A lysine projects from one helix of this target, and the starting binder meets it with two aspartates and a leucine. The target is a Legionella two-component sensor histidine kinase and response regulator, possibly just one domain of it, and the binder is a 70-residue miniprotein. All structures and binding effects here come from computation, not experiment.

Target: MIIILVEDNPVNQSIMKKILESNVNNVLVKVIGNGEEAVKFFNNKANLHFNLIILDGNLGSKSINGPQVAEAIVKAEIDAPIALWTDDKVMIETMEEVFGRTLPHLDKSPINKTNIINVVKTILDPTTEPTTNRRMTY

Starting binder: MSEEEENEKIIDALWKQINIILEIMLELAQLYNLAKKNGNEKGMKIFEKLFEMAEKKDEEADKIIEKLQQ

In silico complex, binder last:
């Protein structure tokens, strides 16, 4: 299974990749470190072989951040599940408006390993029913 | 004890070391993000450097495991 991580911060890139690849079976994390490359990636139909997108709000750009990447994903008609990895409530609301639905959120302040593992496992294996009532979009 | 059994014990010990290193990396990432939120540039640099040192040790352990499994 392939997870696309859109995150500009090298520490956050590395720790999320390590958490997921060490704790979720058969997962490879592909990191995209800026919004411009993420838009380019999602606009290329040869790149449509992935199972989950983890999307940050702030990508350190004046023009292409999480909301603009979300617009590219919607425009490309990508059906993959999406999880948001940001603490910025305004960014969360903006991206959910772009996608037209609520999405799973992952903790970043502080980074919560157990939350990340449980949310991602639930998304990738929909037959696993956690005690939470959160619904997956895919 | 055979070489295979000895290698399996070494690999098990390295996996335990990797789990400890990952917990250290997580704590350093949390401290890094807290320093960043607070505008503490000196703290950011210190925790990022310590994170990178732990990451290097993790990579070294992975390479030893891979070599022993060949």
């Amino acid at each position: 299974m392939i997870i696309i991580l859109v995150e500009d911060n090298p520490v956050n890139q590395s720790i999320m990749k390590k958490i997921l690849e060490s704790n979720v079976n058969n997962v490879l994390v592909k990191v995209i470190g800026n919004g411009e490359e993420a838009v380019k990636f999602f606009n290329n139909k040869a790149n449509l072989h992935f199972n989950l997108i983890i999307l940050d709000g702030n990508l350190g750009s004046k023009s292409i951040n999480g909301p603009q990447v979300a617009e590219a994903i919607v425009k490309a008609e990508i059906d993959a599940p999406i999880a948001l990895w940001t603490d910025d409530k305004v960014m969360i609301e903006t991206m959910e408006e772009v996608f037209g639905r609520t999405l799973p959120h992952l903790d970043k302040s502080p980074i919560n390993k157990t939350n990340i593992i449980n949310v991602v496992k639930t998304i990738l294996d929909p037959t696993t029913e956690p005690t939470t009532n959160r619904r997956m979009t895919y | 004890m055979s070489e295979e059994e000895e290698n399996e014990k070494i690999i098990d010990a390295l996996w335990k070391q990797i789990n400890i290193i990952l917990e250290i990396m997580l704590e350093l990432a949390q401290l890094y993000n807290l320093a960043k939120k607070n505008g503490n540039e000196k703290g950011m640099k210190i925790f990022e450097k310590l994170f990178e040192m732990a990451e290097k040790k993790d990579e070294e352990a992975d390479k030893i495991i891979e070599k022993l499994q060949q």

That lysine is target K18. Residues belong to the binder unless marked as the target's. The binder makes contact through helix 1, including positions 18 to 36, and helix 2, including positions 48 to 62. Each mutant is built on and compared with the template, the best design so far.

We begin with L26A+N33Y+E55D. L26 packs against target I15, I111 and K113, while N33 and E55 hydrogen-bond to target N12 and S14, respectively. The prediction is a large regression, with no reliable binding pose. Lost hydrophobic bulk or disrupted hydrogen bonds could each be responsible.

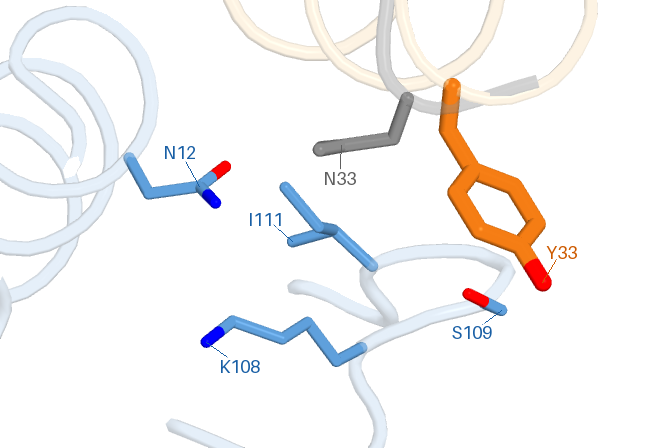
N33Y overlaid on the template's pose near target N12, K108 and I111, with the old side chain gray, the new one orange and target residues blue. These views use one predicted model apiece and draw its polar contacts as dashes; the discussion ignores those that don't recur across predictions.

In L22I+L26W+D58R, L26 changes along with two partners of target K18: L22 lies against it and D58 forms a salt bridge. Together, these mutations appear to strongly disfavor predicted binding. No convincing complex emerges. Tryptophan may crowd the interface, and arginine may repel the lysine.

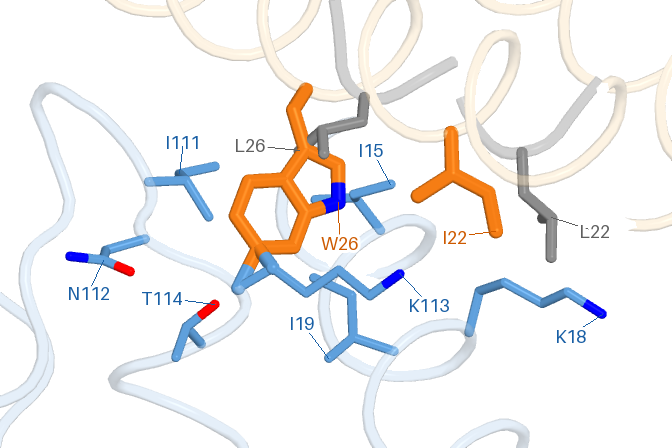
L26W and L22I with target I15, K18, I111 and K113.

A29S alters a small residue that rests on target I15. This binder is a much weaker predicted hit than the template and finds no dependable pose. Serine adds only a hydroxyl, so the likely cost is burying a polar group against a hydrophobic surface.

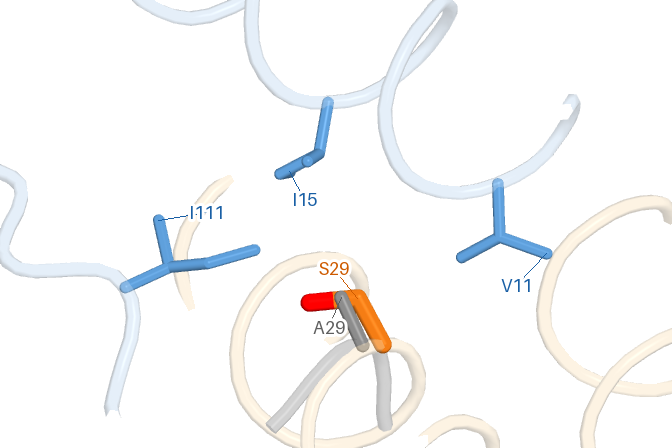
A29S with target V11, I15 and I111.

Next comes M25F+Y32M+K36L. M25 grazes target S14, I15 and K18, and K36 grazes target N9. Y32 hydrogen-bonds to target N9 and packs against it and target V11. My read of the prediction is a large loss in affinity. F25 now packs against target I15 and K18, but M32 lacks the hydrogen bond, the binder shifts, and Q30 loses its hold on target P110 and I111. The added hydrophobic contact apparently cannot compensate.

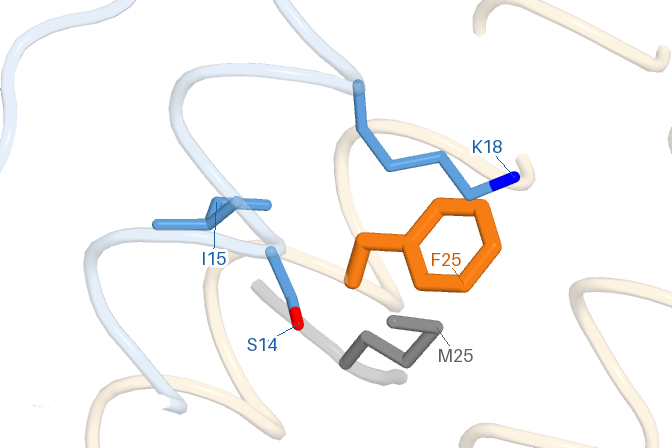
M25F with target S14, I15 and K18.

E48V replaces a glutamate lying against target V11. In terms of predicted binding, it is neither a gain nor a loss. Valine keeps the contact, suggesting that the charge matters little, and the hydrogen bond to target N9 passes from Y32 to N33.

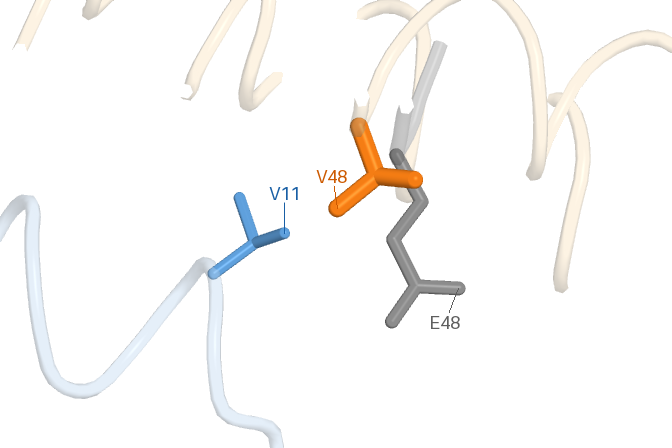
E48V with target V11.

E23R+L26N+A29H changes the salt-bridge partner of target K113 and two residues covering target I15. This mutant should bind far less avidly than the template, according to the model. It has no credible pose, plausibly because polar groups now face hydrophobic ones, though the charge reversal may contribute.

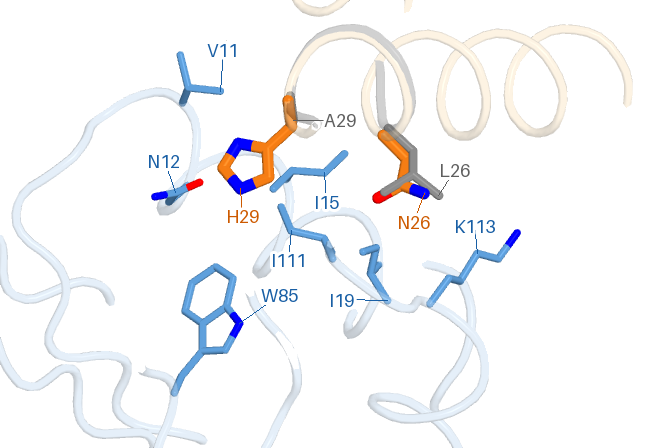
L26N and A29H overlaid on the template's pose near target V11, I15 and I111.

F51V replaces a ring that spans target V11, S14 and I15. The computed result is a regression. Valine only brushes target V11 and S14, and the D62 salt bridge to target K18 disappears. The side chain is probably too short to cover this patch.

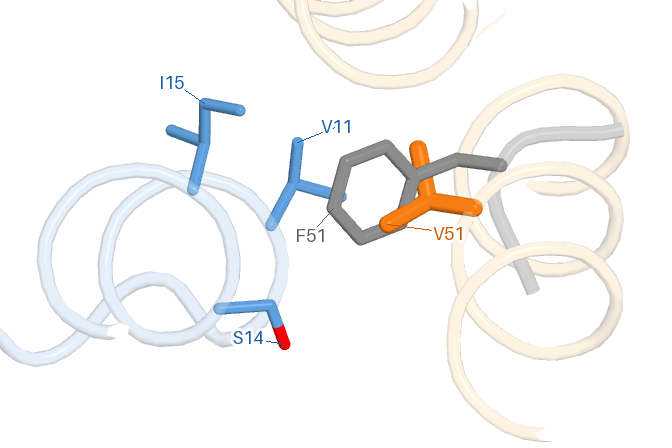
F51V with target V11, S14 and I15.

D58K reverses the charge of a residue paired with target K18. Taken on its own, it appears to disfavor predicted binding. K58 still touches the lysine, and E55 picks up a salt bridge to it, but those from positions 58 and 62 are gone. Like charges in close quarters are the likely problem.

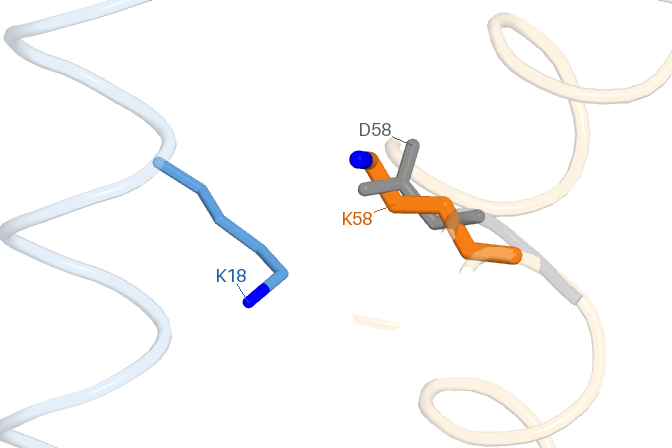
D58K with target K18.

N33R replaces the hydrogen-bond partner of target N12. The binder with this mutation is a far weaker computed hit, with no trustworthy pose. A long, charged side chain may not fit where a compact amide does, particularly near target K108.

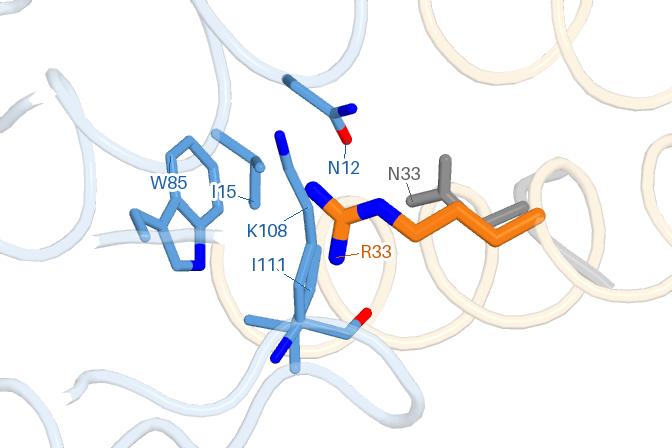
N33R overlaid on the template's pose near target N12, W85, K108 and I111.

F51K returns to the ring over target V11, S14 and I15. I read the prediction as a probable steep loss in affinity. The model cannot place the binder with confidence, presumably because lysine brings charge to a largely nonpolar patch and lacks the ring's breadth.

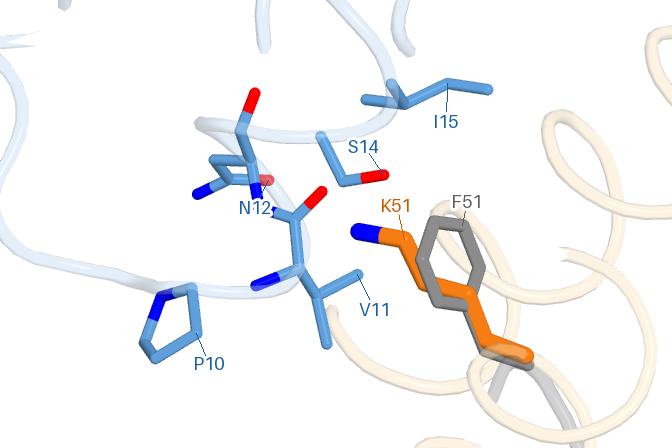
F51K overlaid on the template's pose near target V11, S14 and I15.

E23P removes the glutamate paired with target K113. For predicted binding, this is about even with the template. Proline makes no lasting target contact, D62 lets go of target K18, and M25 settles against that lysine. Both lost salt bridges seem dispensable, although proline remains a risky choice within a helix.

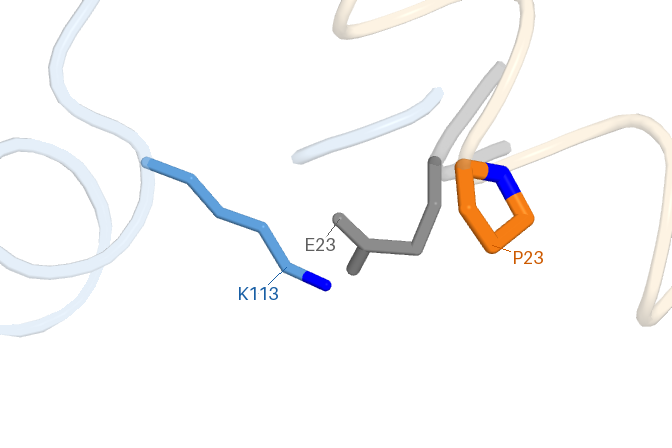
E23P with target K113.

Y32H changes the ring that touches target V11 and hydrogen-bonds to target N9. The mutant is expected to bind more avidly and becomes the template. Histidine keeps both interactions, while packing against target N9 is lost, as is that of Q30 against target P110. A smaller polar ring may fit more comfortably, but the contacts do not explain the gain.

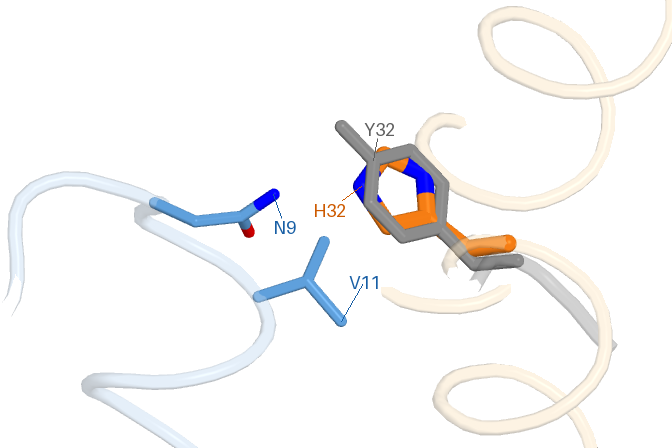
Y32H with target N9 and V11.

L26M+H32R+E55N alters that new histidine, the leucine over target I15 and I111, and the hydrogen-bond partner of target S14. The prediction is a severe regression, without a reliable pose. Two flexible side chains replace more closely defined shapes, but no single mutation can be blamed.

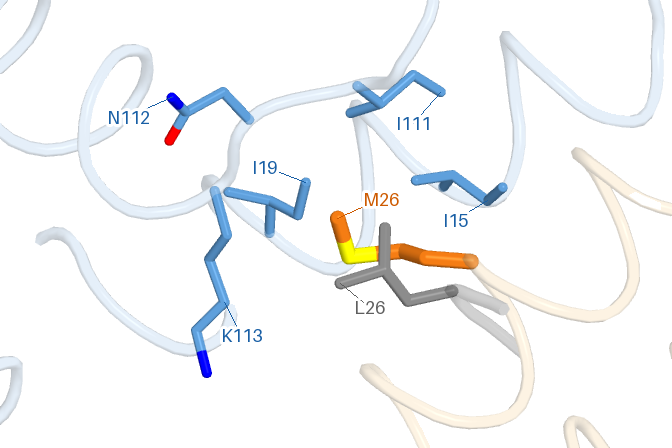
L26M with target I15, I111 and K113.

In I18V+N19S+L26R, I18 has no persistent target contact, N19 touches target Y138 and hydrogen-bonds to its backbone, and L26 covers hydrophobic surface. As a set, these appear to sharply disfavor computed binding. No convincing pose remains. Arginine among target isoleucines and near target K113 is a plausible cause, though it is not tested alone.

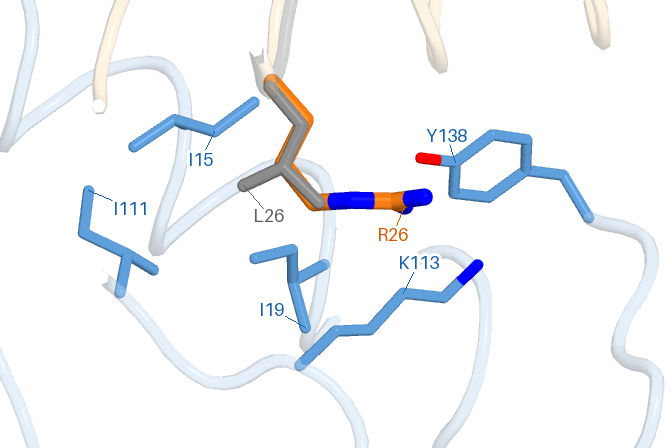
L26R overlaid on the template's pose near target I15, I111 and K113.

F51L puts a branched side chain in place of the ring on target V11, S14 and I15. This binder is a much weaker predicted hit. Leucine retains only target V11, the pose moves, H32 loses its hydrogen bond and E48 loses its packing. Alongside the valine and lysine results, this suggests that the position needs the broad ring, and that hydrophobicity alone is insufficient.

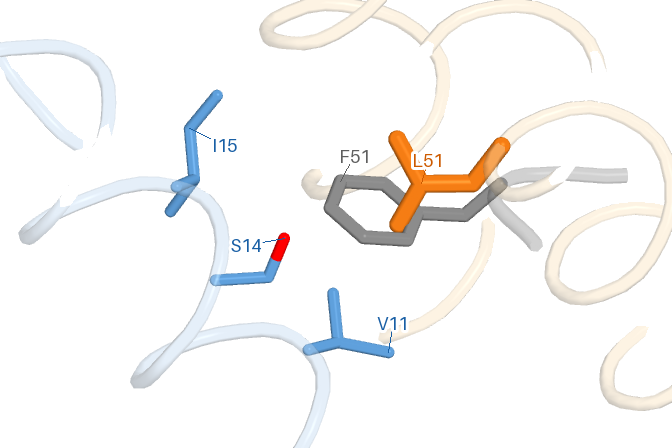
F51L with target V11, S14 and I15.

I18S+N19D+Q30N changes the noncontacting I18, the partner of target Y138, and Q30, which hydrogen-bonds to the backbone of target I111. My read is a probable gain in predicted affinity, and this mutant becomes the template. N30 keeps the hydrogen bond and adds packing against target P110 and I111. S18 grazes target K18, D19 has no lasting contact, and the D62 salt bridge is lost. The shorter amide may sit more snugly against the target's loop, but the three mutations cannot be separated.

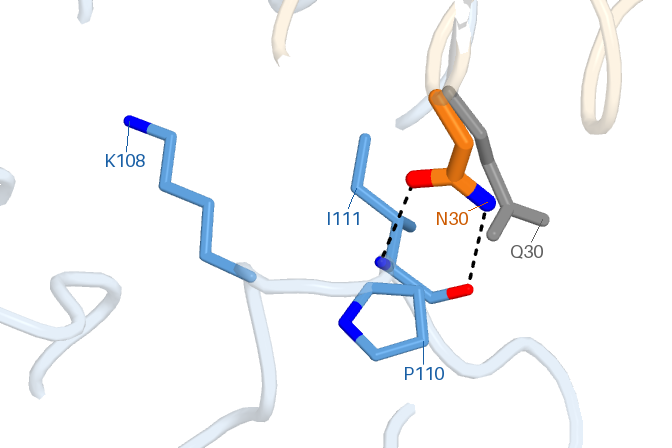
Q30N with target K108, P110 and I111.

The best design overall carries I18S+N19D+Q30N+Y32H. It has a confidently modelled interface and is predicted to bind far better than the starting binder.

Final binder: MSEEEENEKIIDALWKQSDIILEIMLELANLHNLAKKNGNEKGMKIFEKLFEMAEKKDEEADKIIEKLQQ

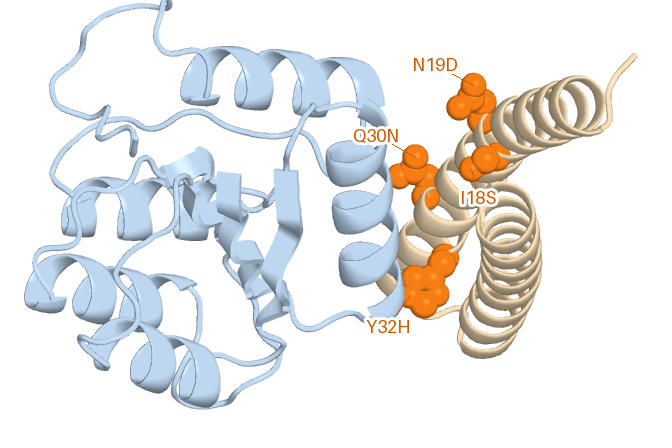
The final complex, with the target pale blue, the binder pale orange and the side chains that differ from the start as orange spheres.

The predictions favor a closely fitted nonpolar center over target V11, I15 and I111: a small, nonpolar residue at 29, phenylalanine at 51 and probably leucine at 26, although that position only changes in combination. Around it they favor compact polar groups, with histidine at 32 for target N9, asparagine at 33 for target N12 and, less certainly, asparagine at 30 for the backbone of target I111. Target K18 is best met by an acid at 58. L22 also lies against that lysine and E55 bonds to target S14, though neither is tested alone. Positions 23 and 48 look more tolerant, and the D62 salt bridge seems optional. The changes to avoid are polarity at 29, loss of the ring at 51, and positive charge at 33 or 58.